Side-chain changes in a minibinder against a Roseateles SCP domain-containing protein

The target is an SCP domain-containing protein from Roseateles.

Target sequence: MRLLLPLLMGLSCMAAAAADGACMSDEASAVRALNALRAQAQTCGGRLWPAAPALRWQATLGNAARRYAQELAAQDRLDHVGANGATLRTRLREAGYVMRLSGENLAGGPETLDEVLALWLASPAHCENLMGADFQEFGLACVSGPGRLQRYWVLQLGSPASAPRSSPGRSP

Starting binder sequence: MLRFDAEDDDGLTERDREMIREFEEMARRAEEDARRRREDDDDGEEEAPVPELFYRGGKLFFVSSFRRRDRRR

Predicted complex (target, then binder):
């Protein structure tokens, strides 16, 4: 007589503990880094772009950026058009952000905030988005994934419609 | 825009090349789609996505930017 049943049920699904957000430390660091860049004139593709006003973190944009970075990471790809043909505008409006202007910078591969900002500054069109004076708000996310790019960065920039829903145009 | 030459193919794996081809195809479709949207002009003013690839320190970095201004009427 001697048979032990190893009773290790209900164990760890714990491996999924370190999910998203692993590659960006916090919102305050993003605000500080981005606004430090914007506080100085930059040369984008050989053209001078003047200092721009500070951006505010916007929680809806932050959540939308995180969700999209998760989608890109799951598919190991980089594309401005998401599942079901969801354009930037569609993704932001579905998240509850009604805008007059929107912009998006994507990156796959950079490991740190400093690295991604340096790559974006080195690309004229990305640099122009970083320095866009008409943007007022932003969200930024980085998600790690098992694909070849490993890190998926999404910056979403916005200028909200001037009033919440009493927009100055005609009503729907 | 890609910044490498296939003849300098050193350290790129077949998965790297496949990813590059996917990125190029995505960029081509995005330019066509943006052109069609401009011709329709019901949704506002949209710039074409601007993809770029960097190869630095033996590693690929993919970036892409996009901008749109909604029409106000």
């Amino acid at each position: 007589m001697r048979l032990l049943l190893p009773l290790l049920m209900g164990l760890s699904c714990m491996a999924a503990a370190a999910a998203d957000g692993a590659c960006m430390s916090d919102e305050a660091s993003a605000v500080r880094a981005l606004n430090a860049l914007r506080a100085q004139a930059q040369t984008c593709g050989g053209r001078l772009w003047p200092a721009a006003p500070a951006l505010r973190w916007q929680a809806t944009l932050g959540n939308a950026a995180r969700r999209y970075a998760q989608e890109l990471a799951a598919q190991d790809r980089l594309d401005h058009v998401g599942a079901n043909g969801a354009t930037l505008r569609t993704r932001l409006r579905e998240a509850g952000y009604v805008m007059r202007l929107s912009g998006e910078n994507l990156a796959g591969g950079p490991e740190t905030l400093d690295e991604v900002l340096a790559l974006w500054l080195a690309s004229p069109a990305h640099c122009e988005n970083l320095m866009g004076a008409d943007f007022q708000e932003f969200g930024l996310a980085c998600v790690s994934g098992p694909g070849r790019l490993q890190r998926y960065w999404v910056l979403q920039l916005g200028s909200p419609a001037s009033a919440p829903r009493s927009s100055p145009g005609r009503s729907p | 825009m890609l910044r490498f030459d296939a003849e300098d193919d050193d350290g790129l794996t077949e998965r790297d090349r496949e990813m590059i081809r996917e990125f190029e195809e995505m960029a081509r479709r995005a330019e066509e789609d943006a052109r069609r949207r401009r011709e329709d002009d019901d949704d506002g003013e949209e710039e074409a996505p601007v993809p770029e690839l960097f190869y630095r320190g033996g590693k690929l970095f993919f970036v892409s930017s996009f901008r749109r201004r909604d029409r106000r009427r």

All structures and binding effects described here are computed predictions that only experiments could confirm.

The first design changes binder Leu60 to Phe and Phe61 to His, and is flagged for a large predicted affinity loss against the starting binder, which serves as the reference. Both positions lie in the binder's fourth strand, which pairs with the target's backbone. Phe61 rests against target Gly109, Pro110, Glu115 and Leu119, whereas the smaller, more polar histidine loses Glu115 and may cover this patch less well. Position 60 only grazes the target with either side chain.

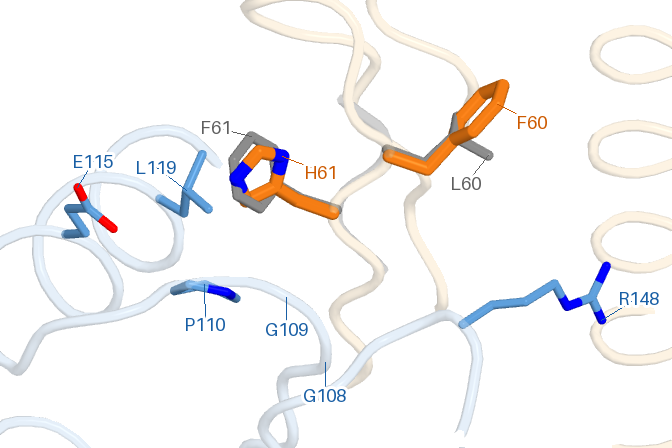
Phe61 to His and Leu60 to Phe, with old side chains in gray, new ones in orange and target residues, including Pro110, Glu115 and Leu119, in blue. Each close-up shows one of several predicted models, with close polar atoms joined by dashes; some don't hold up in repeat predictions, and the text doesn't count them.

Swapped into the reference, Phe61 to Ile and Arg69 to Phe severely impair predicted binding. Ile61 keeps target Pro110 and Leu119 but no longer reaches Gly109 or Glu115, again suggesting that a broad ring suits this surface. Farther along the strand, Phe69 removes a positive charge near target Arg100 but gives up a salt bridge to target Asp134. Either change could be responsible.

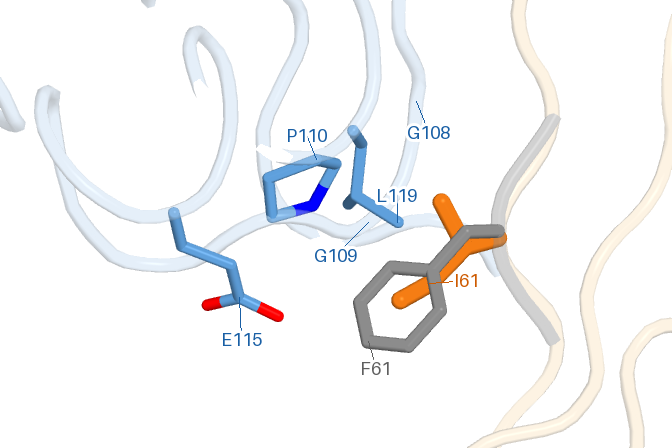
Phe61 to Ile beside target Gly109, Pro110, Glu115 and Leu119.

Upon changing Glu52 to Tyr and Leu60 to Tyr, the complex is predicted to form less readily. Glu52, in the binder's third strand, hydrogen bonds to target Ser123; tyrosine lies against Ser123 and Pro124 without that bond. Tyr60 makes only glancing contact, and its neighbor Lys59 loses a hydrogen bond to the backbone of target Gly109. The added packing apparently does not repay the lost polar contacts.

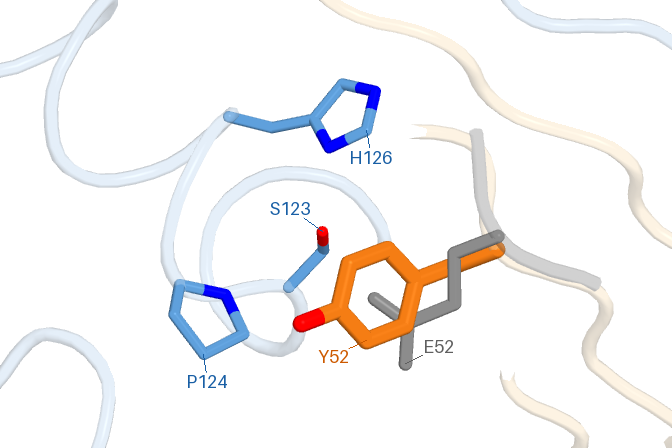
Glu52 to Tyr beside target Ser123, Pro124 and His126.

For Phe54 to Leu with Ser65 to Gln, computed binding is greatly weakened relative to the reference. In the third strand, Phe54 spans target Leu119, Ala122 and Ser123, while leucine reaches only Leu119. Gln65, in the fourth strand, keeps the serine's contacts and adds a hydrogen bond to target Asn129. Reduced coverage at position 54 is the more visible cost, although the longer glutamine may also contribute.

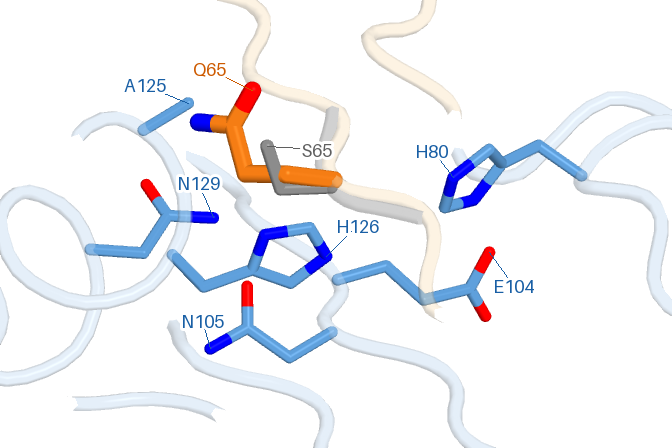
Ser65 to Gln among target His80, Ala125, His126 and Asn129.

Changing Phe23 to Met and Asp70 to Gln is expected to make the binder stick much less tightly. Phe23, on the binder's helix, leans on target Leu78, where methionine finds no stable contact. At the end of the fourth strand, neutral Gln70 loses both the aspartate's salt bridge to target Arg89 and its backbone pairing with target Arg100. Separate parts of the interface thus lose support together.

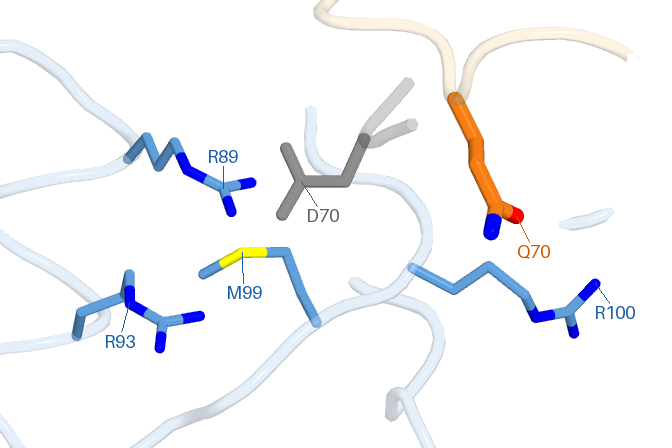
Asp70 to Gln near target Arg89, Arg93, Met99 and Arg100.

The design combining Asp16 to Ser with Phe62 to Tyr is flagged for a steep drop in predicted affinity. Serine removes a salt bridge between the binder's helix and target Arg148. In the fourth strand, Tyr62 preserves backbone pairing with target Gly108 but shifts its packing from target Leu149 to Leu78. A hydroxyl may be poorly suited to these leucines, though the lost salt bridge is also a plausible cause.

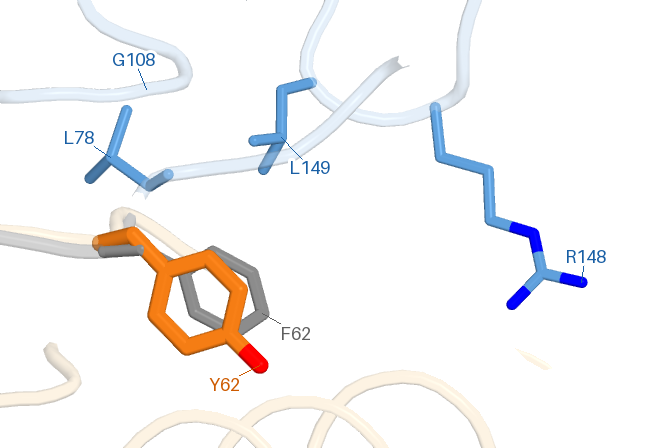
Phe62 to Tyr near target Leu78, Gly108, Arg148 and Leu149.

Introduced into the reference, Ser64 to Leu and Arg69 to Asp strongly impair modelled binding. Ser64, midway along the fourth strand, hydrogen bonds to target His80 through both side chain and backbone. Leucine touches target Asp79, His80 and Leu106 but loses those bonds, perhaps because it is too bulky and lacks a hydroxyl. Asp69 stays against target Leu101 but cannot form the salt bridge to target Asp134.

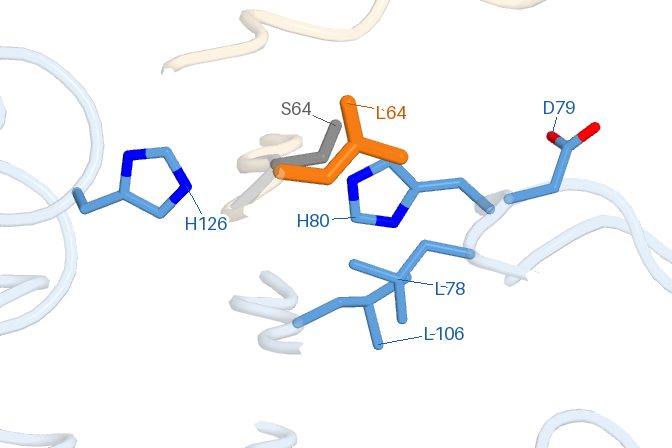
Ser64 to Leu among target Asp79, His80, Leu106 and His126.

With Arg56 changed to Phe and Phe66 to His, the complex is predicted to form far less readily. Position 56, in the third strand, contacts target Leu119 either way. In the fourth strand, His66 retains the backbone hydrogen bonds and the contact with target His80, but loses target Leu88. Binder Lys59 also lets go of target Gly109. Weaker hydrophobic packing at position 66 may account for part of the loss.

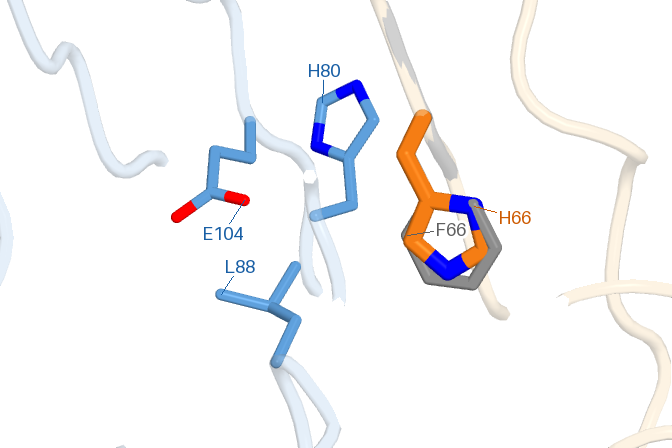
Phe66 to His beside target His80, Leu88 and Glu104.

For Phe54 to His with Ser64 to Leu, the prediction is much weaker binding than the reference. The binder cannot be placed reliably on the target, so no new contacts explain the result. The changes do remove a hydrophobic ring that covered target Leu119 and Ala122, and a hydroxyl that bonded to target His80.

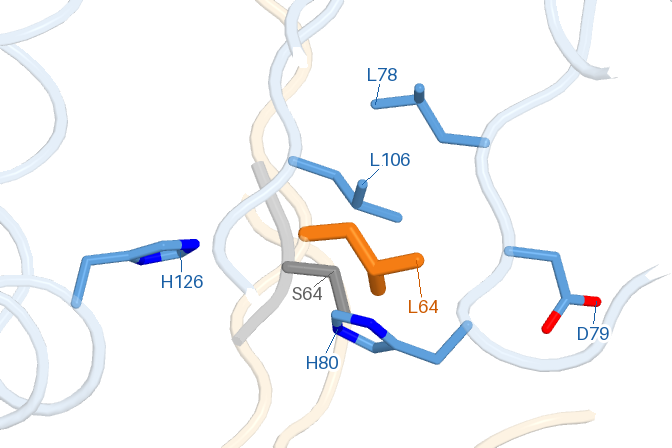
Ser64 to Leu with target Leu78, His80, Leu106 and His126.

Together, Phe54 to Asp and Phe66 to Leu make the binder's predicted hold on the target much looser. Asp54 loses target Ala122 and Ser123 and puts a charge against hydrophobic Leu119, which is likely unfavorable. Leu66 keeps the same partners as phenylalanine, including target His80 and Leu88. The contacts therefore point toward position 54, without showing that leucine at 66 is harmless.

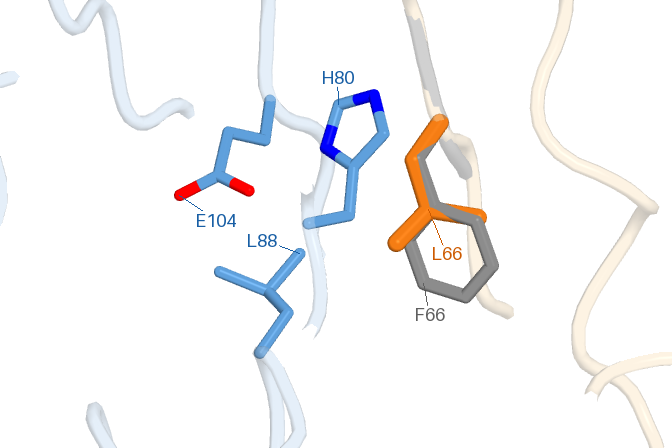
Phe66 to Leu beside target His80, Leu88 and Glu104.

The pairing of Ser64 to Thr with Arg68 to Trp is flagged for a predicted affinity gain. Threonine keeps the hydrogen bonds to target His80 that leucine lost and, with its extra methyl group, adds packing against target Leu78 and Leu106. In the same strand, Arg68 held a positive charge beside target Arg89; neutral tryptophan lies against Arg89, reaches target Met99 and maintains backbone pairing with target Ser102. Either change or both may help, even though binder Asp70 loses its salt bridge to Arg89. This design becomes the reference, and both changes carry forward.

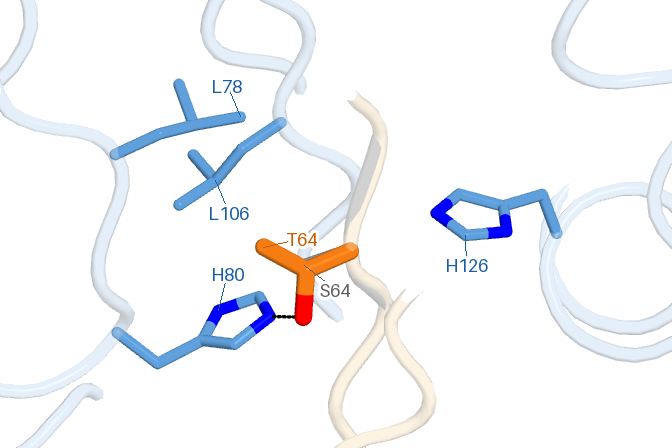
Ser64 to Thr among target Leu78, His80, Leu106 and His126.

Swapped into the new reference, Glu18 to Arg and Arg67 to Pro sharply reduce computed binding. Position 18, on the helix, had no lasting contact and now brings a positive charge close to target Arg148. Arg67 lay against target Leu101 and hydrogen bonded to target Asn129, whereas proline merely brushes Asn129. Proline also lacks a backbone amide hydrogen, so both strand distortion and charge repulsion are plausible costs.

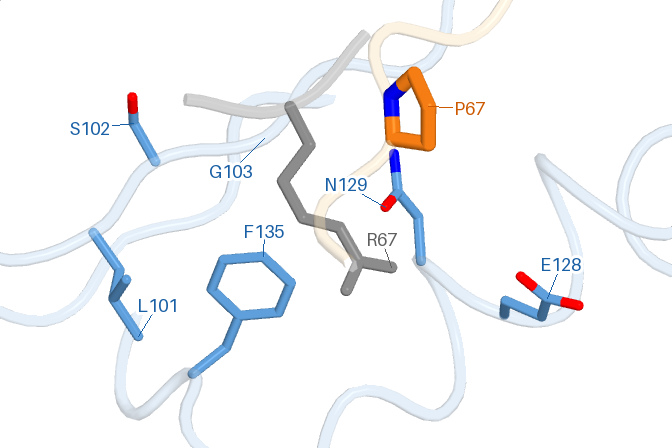
Arg67 to Pro near target Leu101, Asn129 and Phe135.

Upon changing Phe54 to Tyr and Phe62 to Tyr, the complex is expected to form much less readily. Tyr54 retains target Leu119 but loses Ala122 and Ser123, as leucine and aspartate did. Tyr62 keeps target Gly108 and Leu149 and adds Leu78, so its contacts show no obvious defect. Since each change adds only a hydroxyl, at least one of these sites appears to prefer an unsubstituted ring.

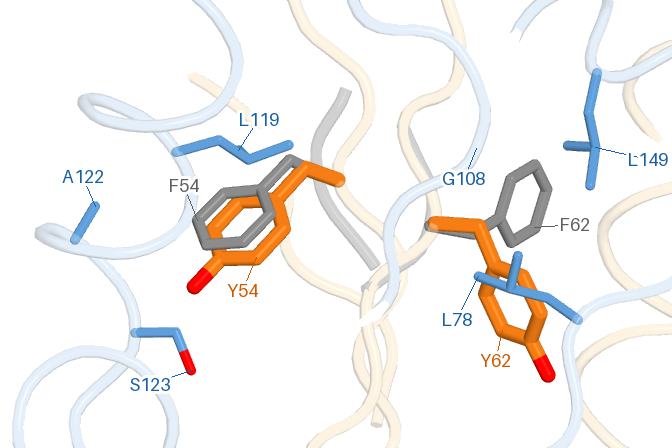
Phe62 to Tyr and Phe54 to Tyr with target Leu78, Leu119, Ala122, Ser123 and Leu149.

For Asp9 to Pro with Phe66 to Tyr, predicted binding is improved relative to the reference. The contacts do not explain why: position 9 lies in a binder loop with no steady target contact, and Tyr66 meets target His80, Leu88, Glu104 and Asn129 just as phenylalanine did. Proline might stiffen the loop, or the hydroxyl might suit the partly polar surroundings of position 66. Both changes are kept, and this design becomes the reference.

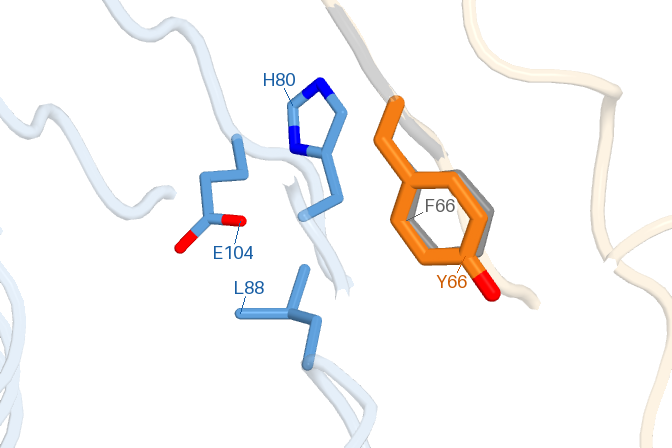
Phe66 to Tyr beside target His80, Leu88 and Glu104.

Changing Ala30 to His and Trp68 to Gln is predicted to make the binder stick less tightly. On the helix, Ala30 scarcely reaches target Asp79, while histidine hydrogen bonds to it and touches target Val81. Gln68 still contacts target Arg89 and Met99 and adds a hydrogen bond to the Arg89 backbone. These gains do not explain the decline, but glutamine offers less packing surface than tryptophan, and binder Arg37 loses contact with target Thr87.

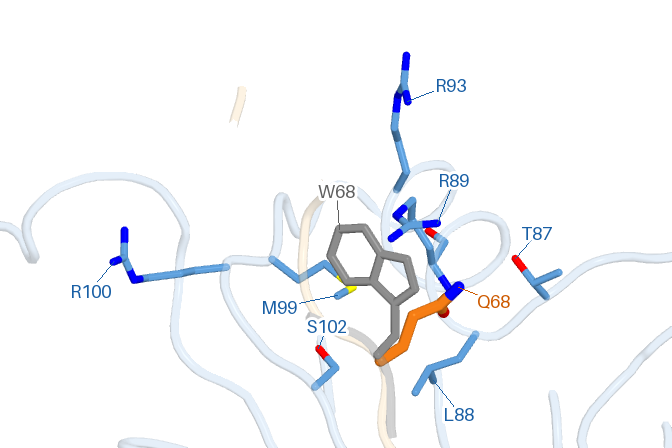
Trp68 to Gln near target Arg89, Met99 and Ser102.

The design with Leu53 to Val and Val63 to Ile registers about the same predicted affinity as the reference. Position 53, in the third strand, has no persistent target contact in either form. In the fourth strand, Ile63 sits against target Ala107, Trp120 and His126 as valine does, suggesting room for a slightly larger branched side chain. Neither change is carried forward.

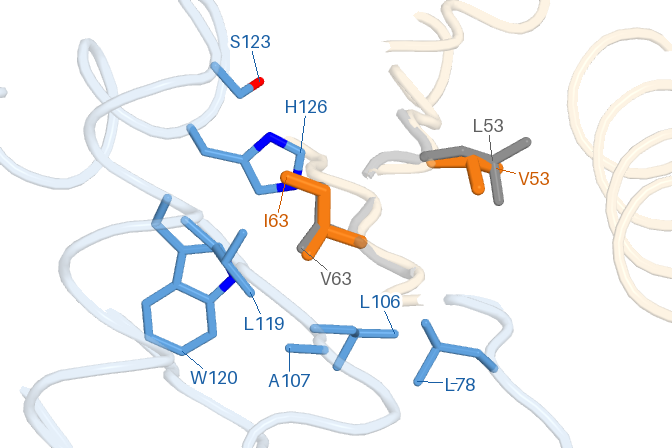
Val63 to Ile and Leu53 to Val with target Ala107, Trp120 and His126.

Placed in the reference, Leu60 to Tyr and Trp68 to Arg greatly impair predicted binding. Restoring arginine loses target Met99 and returns a positive charge beside target Arg89, although binder Asp70 regains its salt bridge there. Tyr60 again only skims target Gly108 and Gly109. The result fits a preference for tryptophan at 68, but every design that alters Leu60 also fares worse, so the cause may be shared.

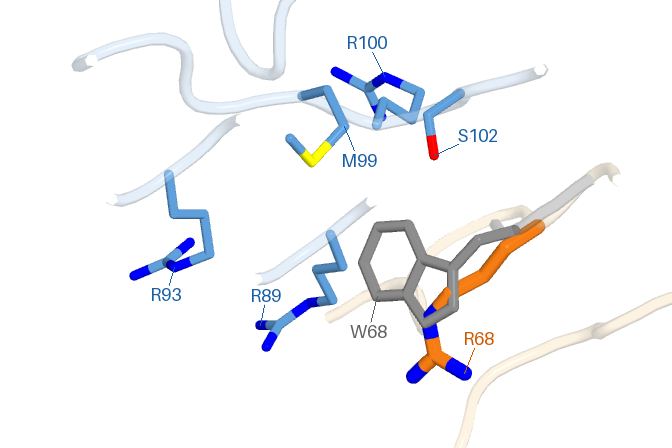
Trp68 to Arg near target Arg89, Arg93, Met99 and Arg100.

With Glu32 changed to Arg and Asp43 to Glu, the complex is predicted to form about as readily as before. Position 32, on the helix, does not steadily engage the target with either charge. In a binder loop, Glu43 keeps the aspartate's salt bridge to target Arg89 and adds one to target Arg93. The extra pairing may be worth little because water competes for such charges. The reference stays as it is.

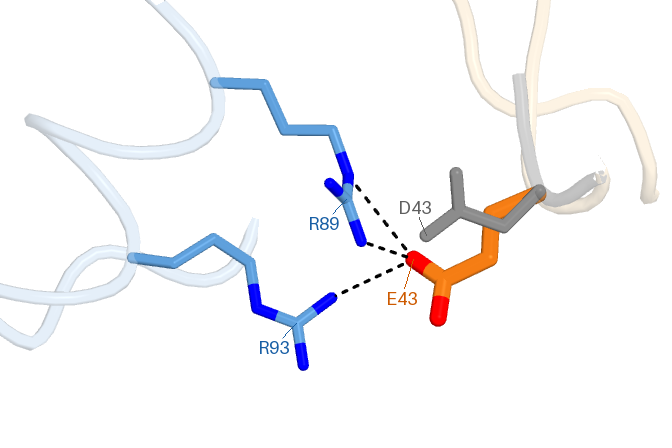
Asp43 to Glu beside target Arg89 and Arg93.

The best design overall carries Asp9 to Pro, Ser64 to Thr, Phe66 to Tyr and Arg68 to Trp. Its predicted binding is far better than that of the starting binder, and its interface is modelled with confidence.

Final binder sequence: MLRFDAEDPDGLTERDREMIREFEEMARRAEEDARRRREDDDDGEEEAPVPELFYRGGKLFFVTSYRWRDRRR

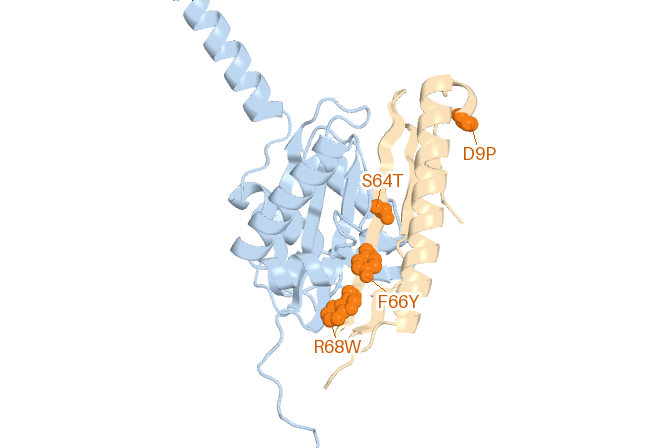
The whole final complex, with the target in pale blue, the binder in pale orange and side chains that differ from the start as orange spheres.

The predictions favor a binder whose fourth strand pairs its backbone, at positions 62, 64, 66, 68 and 70, with target Gly108, Leu106, Glu104, Ser102 and Arg100. Because all changes come in pairs, individual side-chain preferences are inferences. Position 64 appears to want a small hydroxyl-bearing residue, preferably threonine, that bonds to target His80. Position 66 suits tyrosine or phenylalanine against target His80 and Leu88, and position 68 a large neutral ring against target Arg89 and Met99. Phenylalanine is favored at 54 and 61, around target Leu119, and at 62, beside target Leu149, while 63 accepts valine or isoleucine. Binder Phe23, Glu52 and Arg67 supply supporting contacts that seem worth keeping.

The predictions disfavor smaller or more polar replacements for the phenylalanines at 54, 61 and 62, aromatic residues at 60, leucine at 64, proline within the pairing strand, and added positive charge near target Arg89 or Arg148. They also caution against trading broad aromatic packing for extra hydrogen bonds.